User: The target is the phosphocarrier protein HPr from Ferrimonas.

Target sequence: MYRQSVTIAAKQGIHTRPAALLVQQAKQFPCDIIVYCNGKQASAKSLYRLQTLSLAHGTEIEVSATGDQAEQAVTSLCRFIANMD

Starting nanobody, numbered sequentially along the chain: EVQLQESGGGLVQAGGSLRLSCAASGRSVSDLTMGWFRQAPGKEREFVAEIDGSDDDTYYADSVKGRFTISRDNAKNTVYLQMNSLKPEDTAVYYCAAVDLRYNYLNYWGQGTQVTVSS

Model: Every structure here, and every gain, loss or tie in binding, is a computational estimate rather than a measurement.

User: Does D31T/D52Y/V99A make this nanobody a weaker binder of HPr?

Model: Yes, it is predicted to be weaker. In CDR2, Tyr52 rests against the target's Lys27, where Asp52 has a salt bridge. In CDR3, Ala99 gives up valine's packing on the target's Thr16, Leu47 and Tyr48 for a backbone hydrogen bond to Tyr48. Binder position 31 makes no lasting contact either way. The lost charge pairing and packing may both contribute.

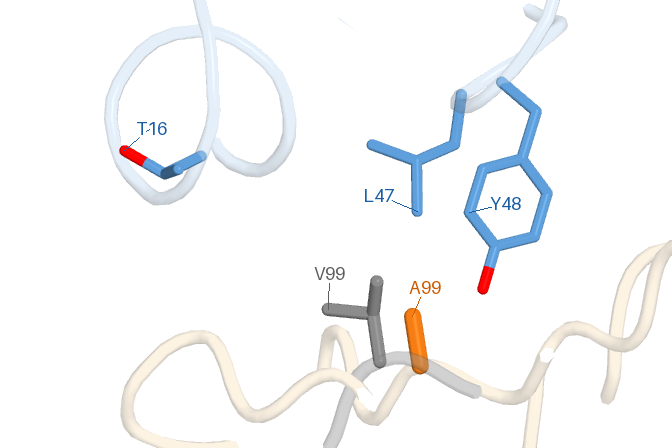
V99A beside the target's Thr16, Leu47 and Tyr48, with the old side chain gray, the new one orange and target residues blue. These views use one predicted model apiece and draw its polar contacts as dashes; the text goes by what most predictions agree on, which may be fewer bonds.

User: Is it correct to say that G35Y/Y59Q/Y105D outperforms the incumbent?

Model: Incorrect; it is predicted to underperform badly, with no reliable binding arrangement. The change removes two binder rings: Tyr59, which lies on the target's Ser43, Lys45 and Ser46, and Tyr105, on its Arg17 and Ala20. It also adds bulk at CDR1's Gly35, close to the target's Tyr48. Any of these could be responsible.

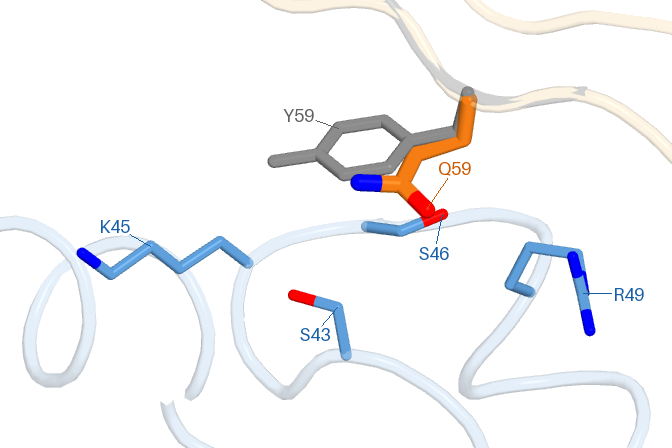
Y59Q laid onto the incumbent's pose, near the target's Ser43, Lys45, Ser46 and Arg49.

User: After D31T/D52Y, does the nanobody bind more or less avidly?

Model: Less avidly, the predictions suggest. Tyr52 now meets the target's Val23 and hydrogen-bonds to the backbone of its Lys45 and Leu47. But the salt bridge from position 52 is gone, as is binder Tyr59's bond to that same Lys45 backbone. Thr31 stays out of contact. The pair is thus unfavorable even with Val99 intact.

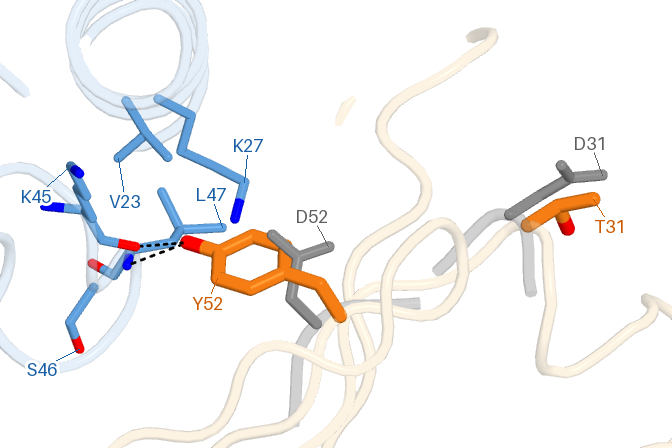
D31T/D52Y with the target's Val23, Lys27, Lys45, Ser46 and Leu47.

User: Is the interaction likely to be reinforced by T33S/V99N/L101I?

Model: No, it is predicted to be undermined. In CDR3, Ile101 packs more fully than leucine, against the target's Ala20, Gln24, Lys27 and Leu47. However, Ser33 and Asn99 both stop packing on the target's Tyr48, and binder Asp57 loses its salt bridge to the target's Lys27. These losses may outweigh the added contact.

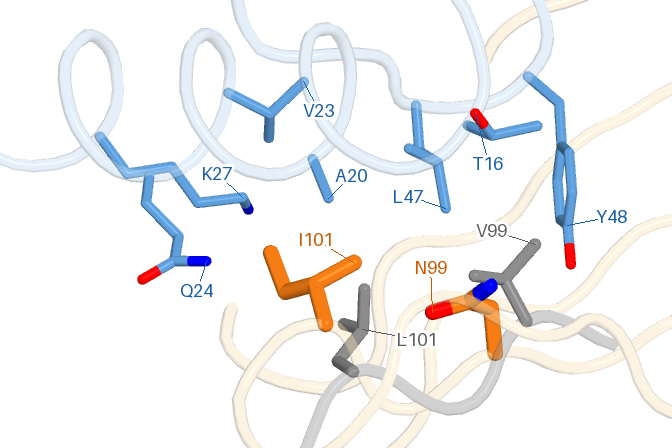
V99N/L101I among target residues including Ala20, Gln24, Lys27, Leu47 and Tyr48.

User: Is D52Y/D57Y/A98S a worse binder than the incumbent?

Model: Yes, it is predicted to bind far worse, and its placement is uncertain. In the incumbent, Asp52 and Asp57 both pair with the target's Lys27, while Ala98 bonds through its backbone to the target's Tyr48. Stripping that much negative charge from around the lysine is a plausible cause.

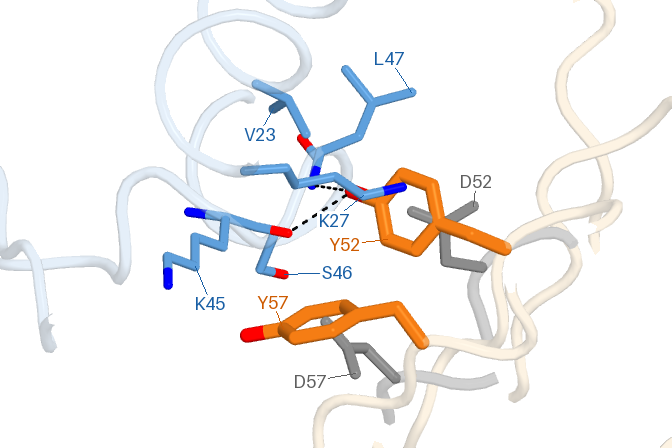
D52Y/D57Y near the target's Val23, Lys27, Lys45, Ser46 and Leu47.

User: Is Y59D/N107V a gain-of-affinity change?

Model: No, predicted affinity falls sharply. Asp59 gains a salt bridge to the target's Arg49 and a hydrogen bond to its Ser46, but leaves its Ser43 and Lys45. In CDR3, Val107 touches the target's Thr16 without asparagine's hydrogen bond. Binder Glu50 and Asp57 also lose their respective bonds to the target's Ser46 and Lys27. The new charge pair apparently cannot compensate.

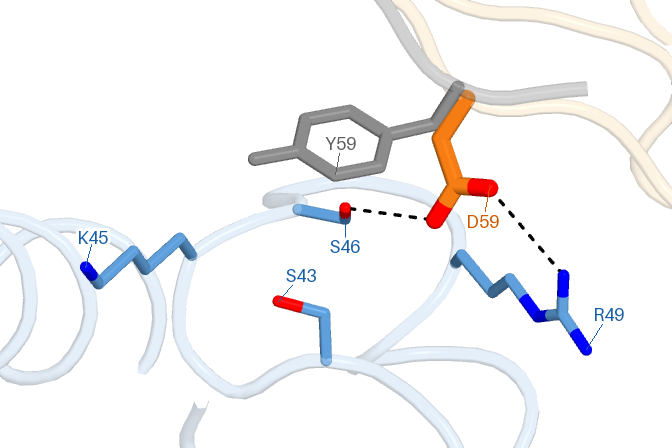
Y59D with the target's Ser43, Lys45, Ser46 and Arg49.

User: Does D52Y/V99A/N104G make the nanobody a weaker binder?

Model: No, a stronger one in the predictions, and it becomes the incumbent. As in the first candidate, Tyr52 lies on the target's Lys27, Ala99 bonds to its Tyr48, and framework Asp62 pairs with its Arg49. Binder Leu101 settles on the target's Ala20 and Leu47. Gly104 only grazes the target's Arg17, but may let CDR3 bend more favorably. This candidate also keeps Asp31, unlike the first, so the glycine cannot take sole credit.

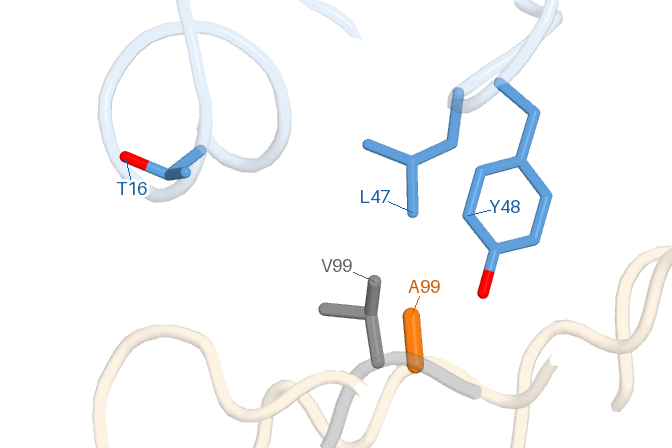
V99A beside the target's Thr16, Leu47 and Tyr48.

User: Is it correct to say that M34V/Y103F/N107D outperforms this new incumbent?

Model: Incorrect; it is expected to underperform. The incumbent's Asn107 packs against the target's Tyr48 and hydrogen-bonds to it, whereas Asp107 keeps only the bond. Binder position 34 just brushes that tyrosine before and after, and position 103 has no stable contact, so the interface offers little explanation.

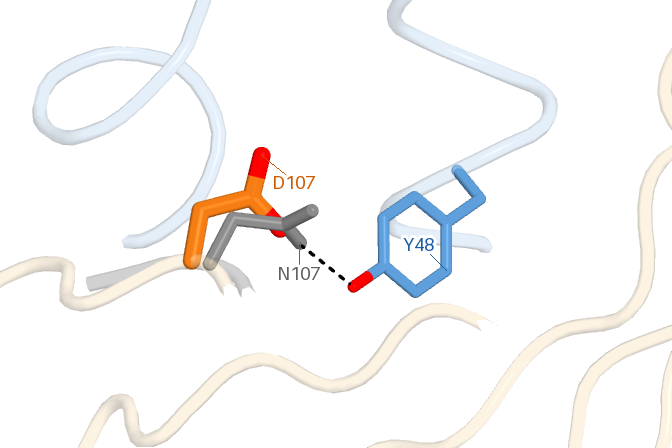
N107D next to the target's Tyr48.

User: After G53Y/N107D, does it bind more or less avidly?

Model: More avidly, by prediction, so both changes are carried forward. CDR2's Tyr53 lightly touches the target's Gln24, where glycine has no contact. Asp107 gives up asparagine's bond and packing to the target's Tyr48. These contacts do not explain the gain, and since N107D also appears in the previous candidate, it is no assured benefit on its own.

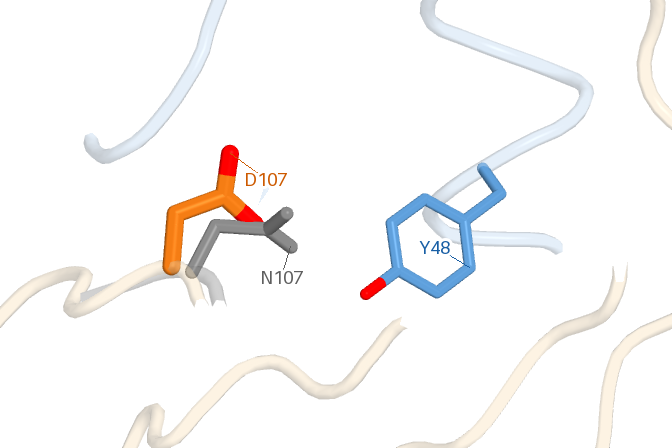
N107D next to the target's Tyr48.

User: Is the interaction likely to be reinforced by M34V/E50L?

Model: No, it is predicted to be severely undermined, with no dependable pose. While binder Met34 is marginal at the interface, CDR2's Glu50 hydrogen-bonds to the target's Ser46 and the backbone of its Leu47 and Tyr48. A carboxylate suits those hydrogen-bond donors. Leucine's side chain cannot satisfy them, which is the likelier cause.

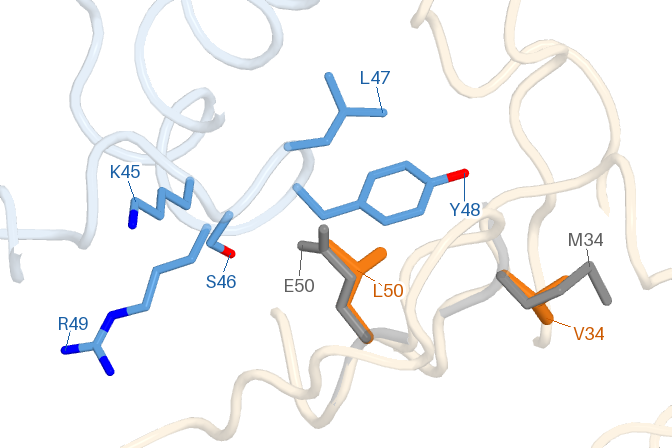
M34V/E50L laid onto the incumbent's pose, beside target residues Lys45 through Arg49.

User: Is Y59F/Y105D a worse binder than the incumbent?

Model: Yes, far worse in the predictions. Phe59 preserves tyrosine's packing. The incumbent's Tyr105, though, lies against the target's Thr16, Arg17 and Leu47 and hydrogen-bonds to its Gln51, and Asp105 holds none of these. Binder Thr33 and Asp62 also lose their target contacts. The missing ring at 105 is the main suspect.

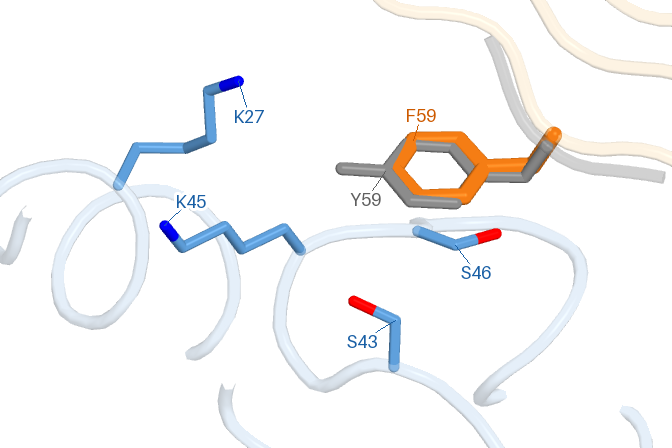
Y59F with the target's Lys27, Ser43, Lys45 and Ser46.

User: Is E50A/Y53W/Y59I a gain-of-affinity change?

Model: No, computed affinity drops steeply and no trustworthy complex emerges. Ala50 cannot reproduce glutamate's hydrogen bonds, and Ile59 lacks the flat ring that covers the target's Ser43, Lys45 and Ser46. Trp53 replaces a peripheral binder residue, so the other two changes probably matter more.

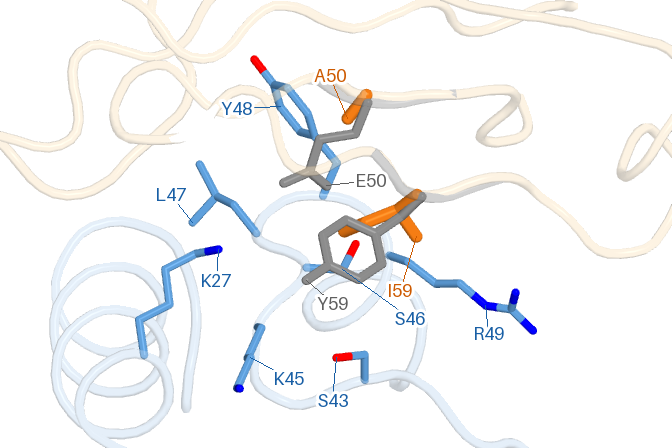
E50A/Y59I laid onto the incumbent's pose, near target residues including Ser43, Ser46, Leu47 and Tyr48.

User: Does D57Y/D107F make it a weaker binder?

Model: Yes, predicted binding is much weaker, and the docking is unresolved. Tyr57 removes a salt bridge to the target's Lys27, while Phe107 puts a large ring where aspartate only skims the target's Tyr48. Lost charge pairing or crowding could account for it.

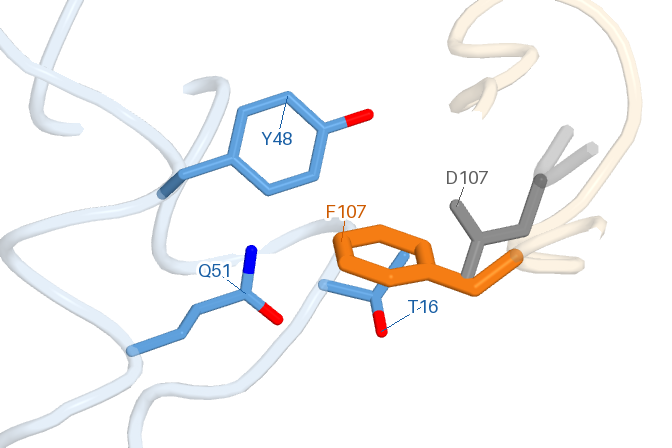
D107F near the target's Thr16, Tyr48 and Gln51.

User: Is it correct to say that Y53N/Y105S outperforms the incumbent?

Model: Incorrect; it is predicted to fall far behind, without a convincing pose. The binder's Tyr53 makes only slight contact, but its Tyr105 spans the target's Thr16, Arg17, Leu47 and Gln51. Serine retains a hydroxyl yet probably lacks the reach and surface to do that.

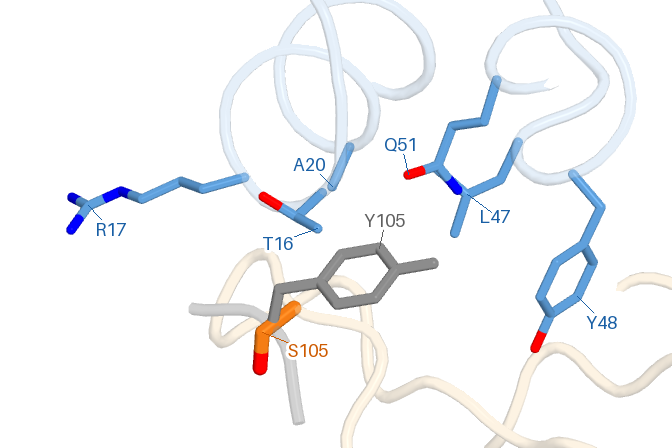
Y105S among the target's Thr16, Arg17, Ala20, Leu47, Tyr48 and Gln51.

User: After E50P/Y105L, does it bind more or less avidly?

Model: Much less avidly, as modelled, and its position on HPr is unclear. Pro50 removes the binder's carboxylate and may distort the strand carrying it. Leu105 is hydrophobic, but has neither tyrosine's flat face nor a hydroxyl for the target's Gln51. Their effects cannot be separated.

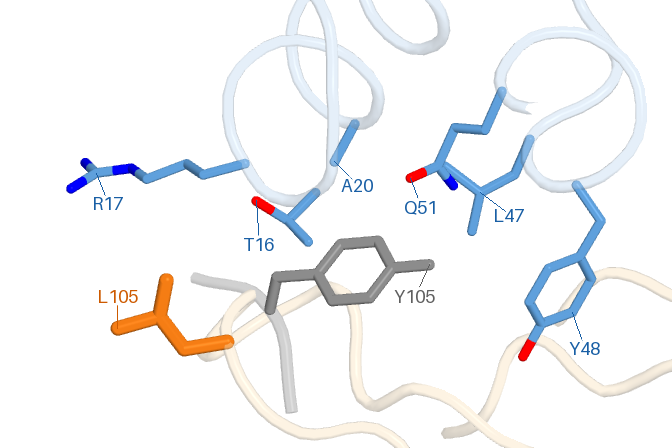
Y105L laid onto the incumbent's pose, near target residues including Thr16, Arg17, Leu47 and Gln51.

User: Is the interaction likely to be reinforced by D55W/Y59W?

Model: No, the predictions have it greatly undermined. Trp59 keeps tyrosine's packing and adds a hydrogen bond to the backbone of the target's Lys45. CDR2's Trp55 merely leans on the target's Lys27, where aspartate forms a salt bridge. That lost pairing may be the cost, though the added bulk could matter too.

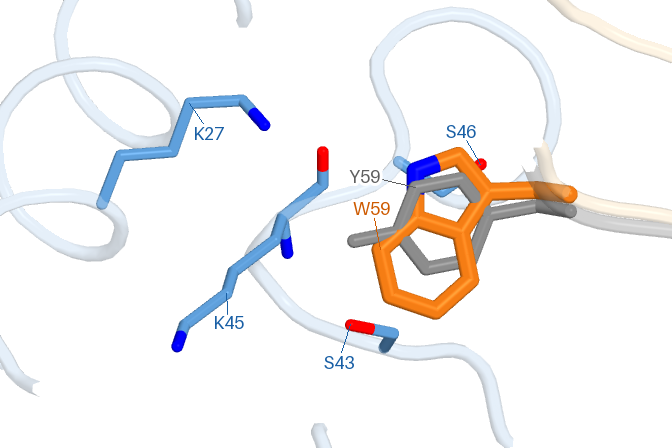
Y59W with the target's Lys27, Ser43, Lys45 and Ser46.

User: Is Y52L/Y59W/Y105W a worse binder than the incumbent?

Model: Yes, it is expected to bind far worse. Leu52 still reaches the target's Lys27 but not its Val23. Both tryptophans cover much the same surface as the tyrosines, although Trp105 makes no hydrogen bond to the target's Gln51. Binder Glu50 and Asp57 lose their respective bonds to the target's Ser46 and Lys27, suggesting that the larger rings may disturb the polar fit.

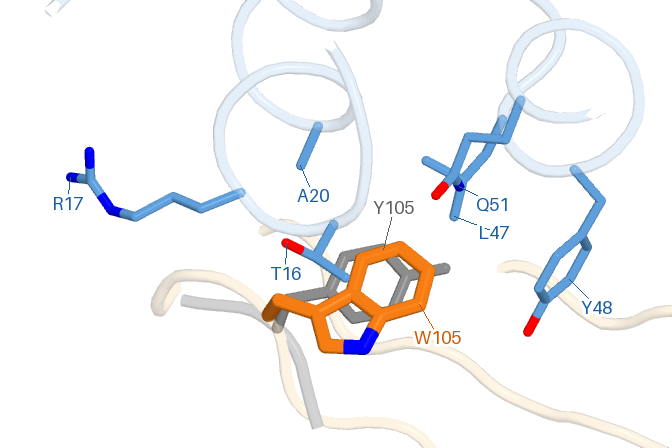
Y105W among the target's Thr16, Arg17, Ala20, Leu47, Tyr48 and Gln51.

User: Is G35S/A99D a gain-of-affinity change?

Model: No, predicted affinity is far lower, with no well-defined binding mode. The binder's Gly35 and Ala99 both sit by the target's Tyr48, the alanine bonding to it through its backbone. Serine may crowd that space, and aspartate may bury an unpaired charge near the target's hydrophobic Leu47.

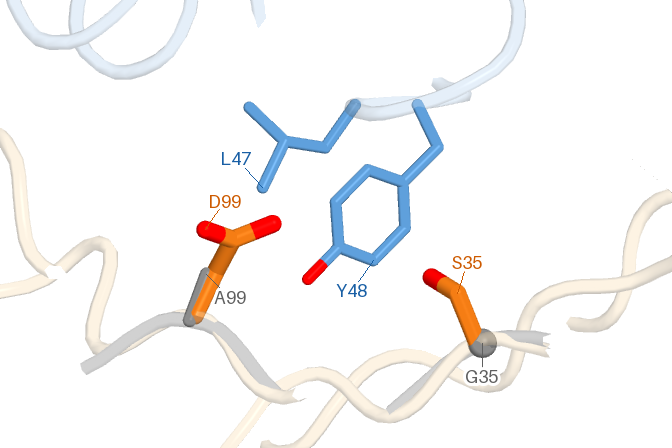
G35S/A99D laid onto the incumbent's pose, beside the target's Leu47 and Tyr48.

User: Which design is best overall?

Model: The incumbent, which carries D52Y/G53Y/V99A/N104G/N107D. It is predicted to bind far better than the starting nanobody, and its interface is modelled with confidence.

Final sequence: EVQLQESGGGLVQAGGSLRLSCAASGRSVSDLTMGWFRQAPGKEREFVAEIYYSDDDTYYADSVKGRFTISRDNAKNTVYLQMNSLKPEDTAVYYCAAADLRYGYLDYWGQGTQVTVSS

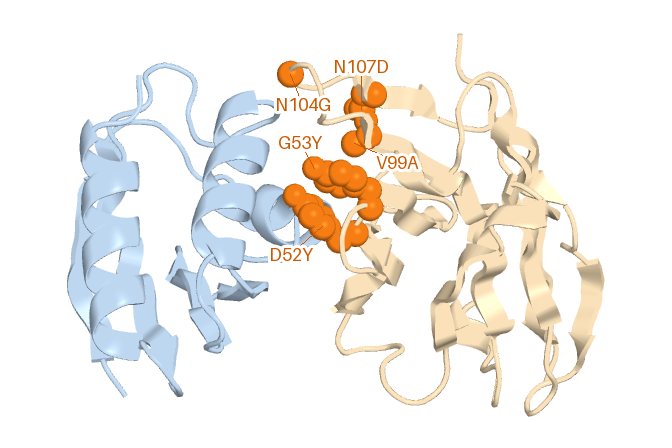
The whole final complex, with the target pale blue, the binder pale orange and side chains that differ from the start as orange spheres.

User: What does this target want from a binder?

Model: The predictions favor a close fit around the target's Leu47 and Tyr48. The binder supplies it through Thr33, framework Phe37 and Phe47, and Leu101, with backbone bonds from Ala98 and Ala99 and a small glycine at 35. Glu50 provides a carboxylate for the target's Ser46 and the adjoining backbone.

On the flanks, they favor tyrosine at binder position 59, over the target's Ser43, Lys45 and Ser46, and at 105, against its Thr16, Arg17, Leu47 and Gln51. The target's positive charges suit acidic partners: Asp55 and Asp57 for Lys27, and Asp62 for Arg49. Binder Tyr52 adds packing on the target's Val23 and Lys27, but it appears beneficial only in combination, as do the other retained changes.

The predictions argue against replacing the binder's Glu50, Tyr59 or Tyr105, swapping its acids at 55 and 57 for aromatics, enlarging position 35, or placing a charge at 99. Every candidate changes several residues at once, so these preferences remain inferences.